Substitutions in a minibinder against phosphoglycolate phosphatase

The target is phosphoglycolate phosphatase from Planctomycetota.

Target sequence: MMSTVCLFDIDGTLLNSGGAGQHAMEQALLDVFGVTGPYEDIRAAGRTDKAITTDLFNHHKIELSEENWNSFLESYVAHLPNSLATQKGSVLPGIVDILNRLSEDESVSLGLLTGNLRVGADVKLQHYKLDHHFKFGGFGDVHHDRDDVARFALQEAIRHLDCDVPGETVWVIGDTPSDVTCGRAIGARTIAVATGIYDAKVLKDAKPDYLFDDFSDVTTVVDCLMGLANSAE

Starting binder sequence: MNLDFLSEQDRALFKIMIALFKKFRRKNGFRSVEEAYEAFKEHFKKNFPSAYSPELMKLLEEYVEKYFGKEQ

Co-folded model of the target and the binder:
């Protein structure tokens, strides 16, 4: 019997933060560098916090120094709880039930594959009470390229399980085309869900193994992840 | 301090941990650096459980002793 690893993205997949990430980054820009609005929309979907922050610094002509970098990220993480409280996001349809079912199955290991900073992921997941499900992950602290985040997540799964993890036993679940492509980069199977900014047509072009409008049909999603889709309708 | 033995991800996290510690210490007004470190360790463990690493936290203690110990 095959063990299953499920690597979930956060934003647009597990939860919608109501723009709290962008709001907290804007507060950090003001707090650390005196940059005031109006702010342009941050194109965050499918990108790492490293890449997003680099673009913000370039756009506002902020020097890419270690000092500026660390001060901004500290401020961002410090503002994020208040941003989450004020921007009124939610857990996405079906997620609580899916994670509860998967967490109770000893043959399933839950991890993250996210563009979020590691500490930022903790803040978001704790706010929505989802943090206890995830035991390892790949995060957006270092890499611009999501494929590298996926490779790190796989290595963390191997370390956590203390055994080889064949790619065909791994699912990458996300809401962007880059979730699908990064899943393929590690030989994983992919589920795309249209609960982020990309509609189903765009996601279909990335050729995921499965595509859902949302995860409200909990049984079908769990059956796919557990390899029961052929017997389920 | 030489951090070359850490992975890229752990090095990046450690640098953020230093920045978080500096802010935490200033905000809370501790009597000593040692008191600030112990309070920060519990704060970090509670608020960032997936990022918490006993190894990185021990490294932070060494860093704090070396570079903040004279600022009491």
């Amino acid at each position: 019997m095959m063990s299953t690893v499920c690597l979930f993205d956060i934003d647009g997949t597990l939860l919608n933060s109501g723009g709290a990430g962008q709001h907290a980054m804007e507060q950090a820009l003001l707090d650390v560098f005196g940059v005031t609005g109006p702010y342009e929309d941050i194109r965050a979907a499918g990108r790492t916090d490293k890449a997003i922050t680099t673009d913000l610094f370039n756009h506002h002509k902020i020097e890419l120094s270690e000092e500026n970098w660390n001060s901004f990220l500290e401020s961002y993480v410090a503002h994020l709880p208040n941003s989450l409280a004020t921007q009124k996001g939610s857990v996405l349809p079906g997620i609580v039930d899916i994670l509860n079912r998967l967490s109770e199955d000893e043959s399933v290991s839950l991890g993250l594959l996210t563009g979020n900073l590691r500490v930022g992921a903790d803040v978001k997941l704790q706010h929505y009470k989802l943090d206890h499900h995830f035991k390892f992950g790949g995060f957006g602290d270092v890499h611009h390229d999501r494929d590298d985040v996926a490779r790190f997540a796989l290595q963390e799964a191997i370390r956590h399980l203390d055994c080889d993890v064949p790619g065909e036993t791994v699912w990458v679940i996300g809401d962007t085309p880059s979730d699908v492509t990064c899943g393929r980069a590690i030989g994983a199977r992919t589920i795309a869900v249209a609960t982020g900014i990309y509609d189903a047509k765009v996601l279909k072009d990335a050729k995921p193994d499965y595509l859902f409008d949302d995860f409200s049909d909990v049984t079908t999603v769990v059956d796919c992840l557990m390899g029961l889709a052929n017997s389920a309708e | 301090m030489n951090l070359d033995f850490l992975s890229e991800q752990d090095r990046a996290l450690f640098k953020i941990m230093i920045a978080l510690f500096k802010k935490f210490r200033r905000k809370n007004g501790f009597r000593s650096v040692e008191e600030a470190y112990e309070a920060f360790k519990e704060h970090f463990k509670k608020n960032f459980p997936s990022a918490y690493s006993p190894e990185l936290m021990k490294l932070l203690e060494e860093y704090v002793e070396k570079y903040f110990g004279k600022e009491q």

All structures and binding effects described here are predicted by computation, not measured in a laboratory.

The first candidate, F48I, is predicted to bind far worse than the starting design. In a binder loop, F48 packs against the target's V77, V119, D122 and V123, whereas the isoleucine variant has no reliable pose. A smaller, branched side chain probably cannot cover this largely nonpolar patch as the ring does.

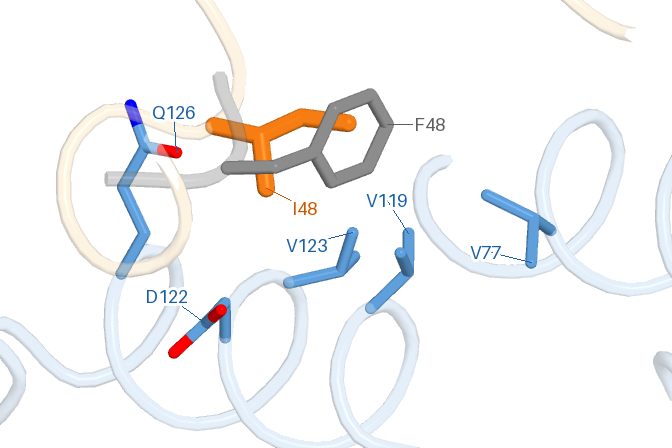
F48I, with the old side chain in gray, the new one in orange, and target residues including V77, V119, D122 and V123 in blue. Dashes in these pictures mark polar contacts in a single prediction; the description keeps to bonds found in a majority of the models.

If A51E is introduced, the prediction is severe impairment. A51, in the same loop, rests against target R118 and hydrogen-bonds through its backbone to target D122. With glutamate, the binder cannot be placed confidently. The longer side chain may crowd the site, and D122 may repel its charge.

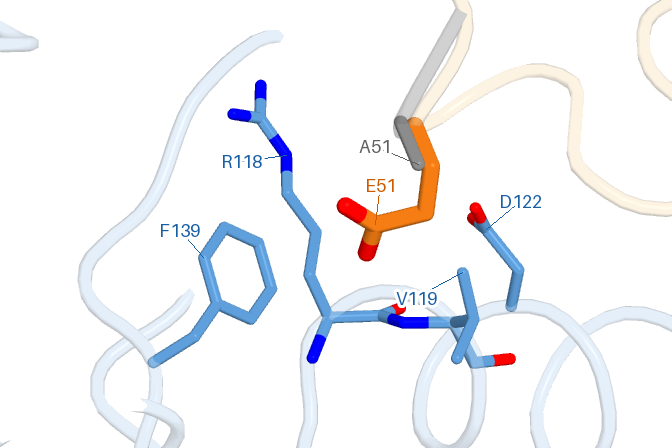
A51E laid onto the earlier design's pose, with target R118, V119, D122 and F139.

Should L13W be made, predicted recognition of the target deteriorates sharply. L13, on the binder's first helix, only grazes target R118 and V119, and tryptophan yields no dependable complex. Light contact evidently need not mean room for a large ring.

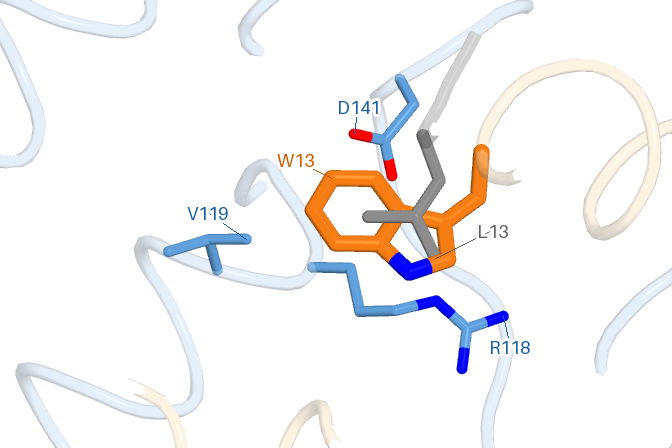
L13W beside target R118, V119 and D141.

With I16H, computed affinity falls steeply. I16, a turn further along the helix, packs against target L73, while the histidine variant finds no convincing pose. A broad, polar ring seems a poor match for this aliphatic contact.

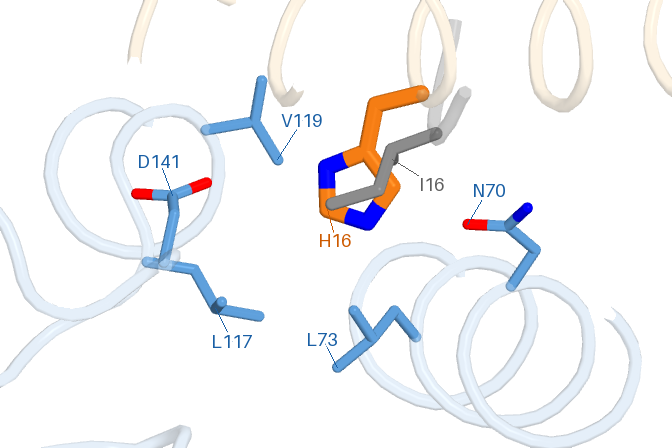
I16H with target residues including N70, L73 and V119.

After A51S, the binder is expected to hold the target more tightly. Serine keeps the backbone hydrogen bond to target D122 and adds one from its side chain. The small hydroxyl suits a carboxylate partner and plausibly outweighs the packing lost here against target R118, and between binder A19 and target N70. This candidate becomes the working design.

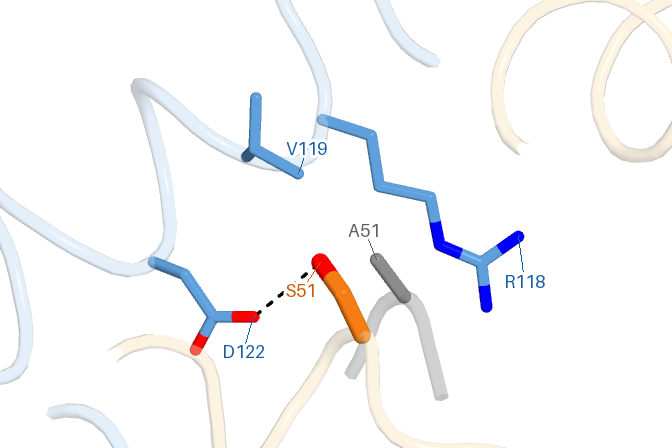
A51S beside target R118, V119 and D122.

The Q9V candidate is predicted to bind worse than the working design. Q9, on the first helix, hydrogen-bonds to the backbone of target F139 and packs against F139 and F152. Valine keeps only the F152 contact, probably because it lacks both the reach and the polar amide. Q9 stays.

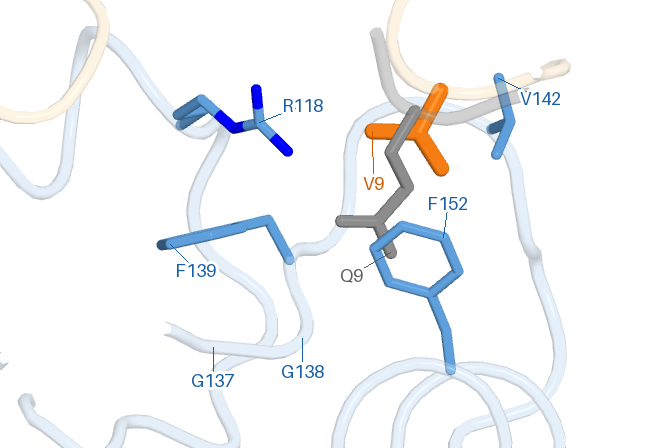
Q9V with target residues including G137, F139 and F152.

If F48E is introduced, modelled binding is badly impaired. The ring's packing on target V77, V119, D122 and V123 gives way to an uncertain pose. Glutamate would put a charge among valines and beside an aspartate. Together with F48I, this suggests a need for a broad hydrophobic side chain.

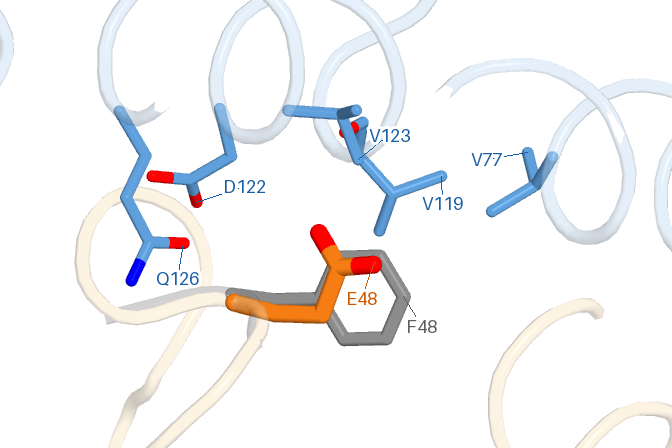
F48E laid onto the earlier design's pose, with target V77, V119, D122, V123 and Q126.

Should S50M be made, predicted recognition improves. Loop residue S50 hydrogen-bonds to target D122 through both backbone and side chain. Methionine keeps the backbone bond and packs against target L112, D122, L125, D131 and F139. Its flexible, nonpolar chain appears to fill a partly hydrophobic recess beyond serine's reach, more than repaying the lost hydroxyl bond. S50M joins A51S in the working design.

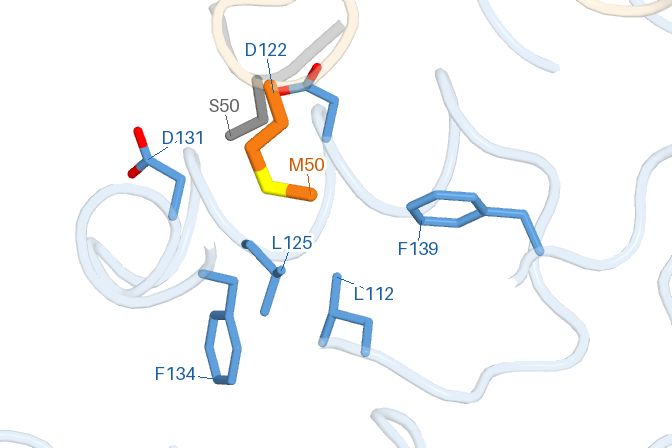
S50M among target L112, D122, L125, D131, F134 and F139.

With I16T, computed affinity rises. Threonine retains isoleucine's packing on target L73 and also touches V119. Meanwhile, binder Q9 gains a hydrogen bond to the backbone of target G137 and stops packing on F139. Unlike histidine, threonine keeps the branched shape in a smaller volume, which may let the helix seat better. I16T is carried forward.

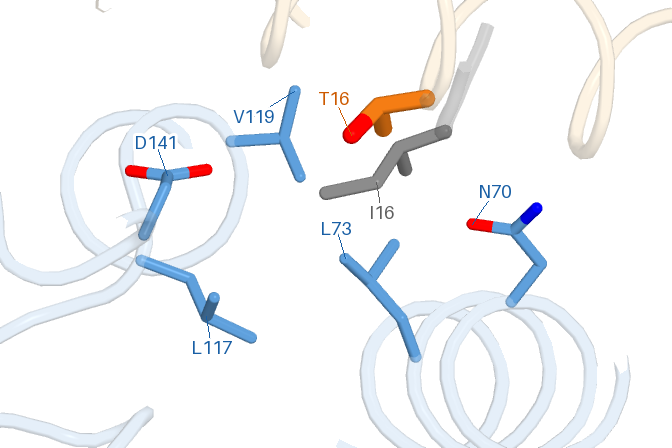
I16T with target residues including N70, L73 and V119.

After Q9E, the binder is expected to hold the target far more loosely. Glutamate still packs on target F152, but trades glutamine's bonds to the G137 and F139 backbone for one to H143. Binder E8 loses its bond to H143 and its packing on F152, and binder D10 loses its salt bridge to target R118. New R118 contacts from binder M50 and S51 do not compensate. The likely cause is that a carboxylate, unlike an amide, cannot donate hydrogen bonds to backbone carbonyls. The substitution is dropped.

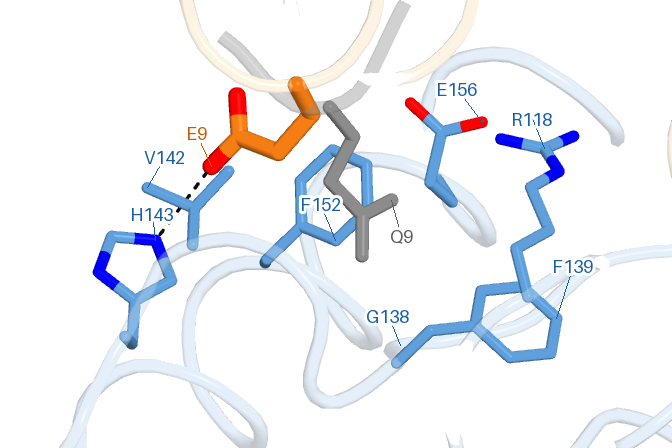
Q9E with target residues including F139, H143, F152 and E156.

The A19S candidate is predicted to bind about as well as the working design. A19, on the first helix, now packs against target N70 again. Serine keeps that contact and both packs against and hydrogen-bonds to target E74. The contacts do not explain why this brings no gain, and alanine is retained.

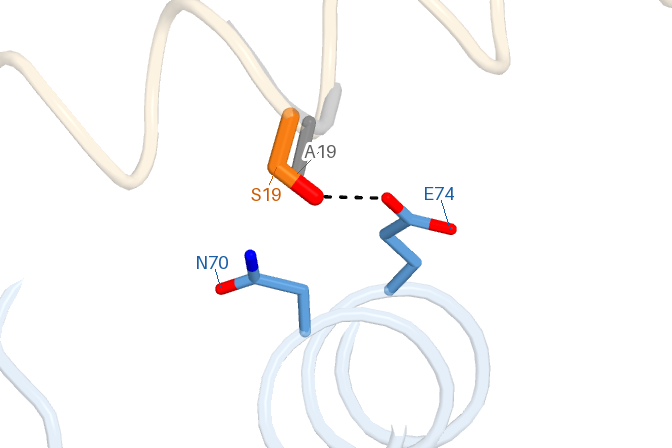
A19S beside target N70 and E74.

If S51H is introduced, the computed result is a major impairment. Serine bonds to target D122 through backbone and hydroxyl, but histidine leaves the binder without a credible pose. Although histidine can also form hydrogen bonds, its ring is probably too large here.

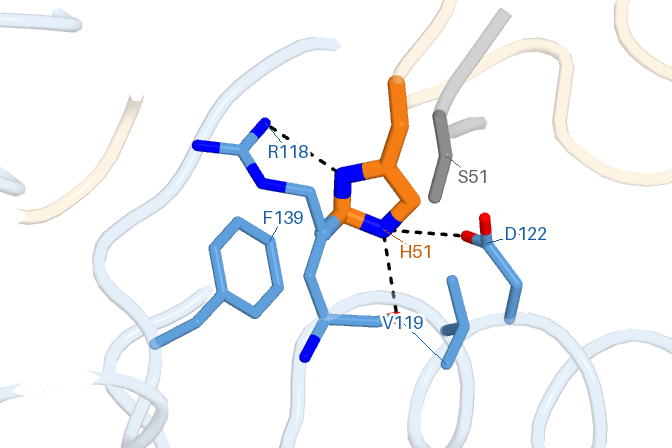
S51H with target R118, V119, D122 and F139.

Should Q9Y be made, predicted recognition deteriorates greatly. Tyrosine packs against target V142, H143 and F152 and hydrogen-bonds to H143, but the bonds to the G137 and F139 backbone disappear, as does binder E8's packing on F152. Valine, glutamate and tyrosine all forfeit glutamine's bonding to the target backbone, which points to that as its main contribution. Q9 is kept.

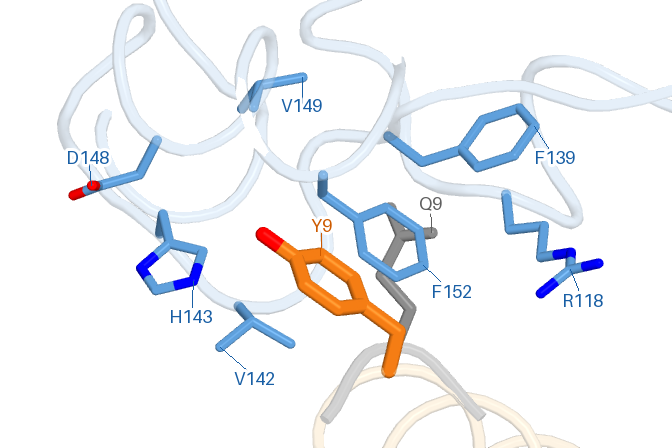
Q9Y with target residues including F139, V142, H143 and F152.

With S51M, modelled affinity drops sharply. Serine's bonds to target D122 are replaced by no well-defined binding mode. Acidic, aromatic and nonpolar replacements all fare badly where alanine and serine fit, so size appears to be the constraint.

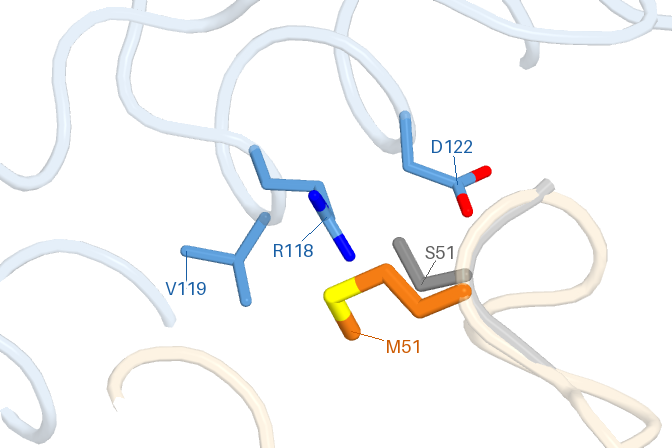
S51M beside target R118, V119 and D122.

After L13F, the binder is expected to hold the target more loosely. Leucine packs on target R118, and phenylalanine adds V119. However, binder T16 loses V119, binder M50 exchanges target D131 for A121, and binder D10 comes close to the like-charged target E156. The ring seems to displace its neighbors, consistent with the larger penalty for tryptophan. L13 is retained.

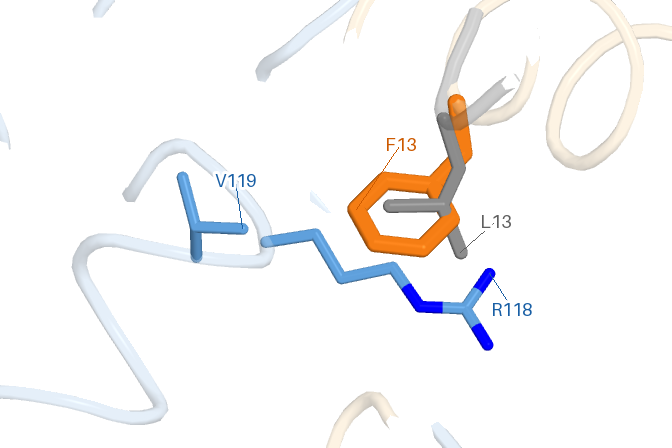
L13F beside target R118 and V119.

The best design overall combines I16T, S50M and A51S. It has a confidently modelled interface and is predicted to bind far better than the starting design.

Final binder sequence: MNLDFLSEQDRALFKTMIALFKKFRRKNGFRSVEEAYEAFKEHFKKNFPMSYSPELMKLLEEYVEKYFGKEQ

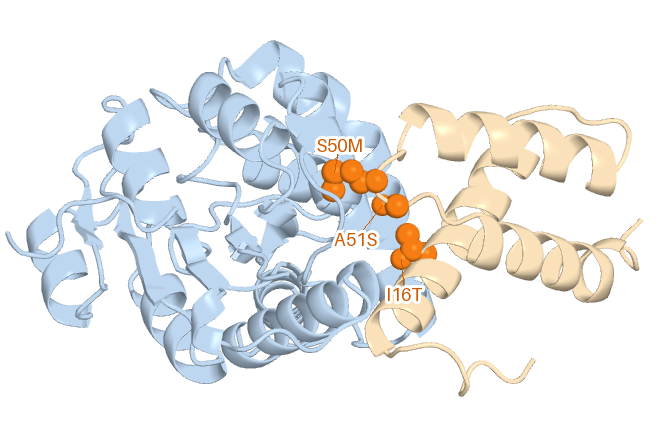
The final complex, with the target in pale blue, the binder in pale orange, and side chains that differ from the start as orange spheres.

The predictions favor a binder that grips this target through its first helix and the loop at positions 48 to 51. In the loop, they favor phenylalanine at 48 over the target's valine patch, methionine at 50 reaching toward target L112 and L125, and a small hydroxyl at 51 bonding to target D122. On the helix, they favor glutamine at 9 for the target backbone at G137 and F139, leucine at 13, and a compact, branched threonine at 16 against target L73 and V119. Position 19 accepts alanine or serine. Binder D10, K15 and K23 form salt bridges with target R118 and R159, E66, and E74, respectively, though these positions are untested. The changes to avoid are rings at 13 or 16, anything bulky at 51, acidic side chains at 9 or 48, and replacements that give up the ring at 48 or the amide at 9.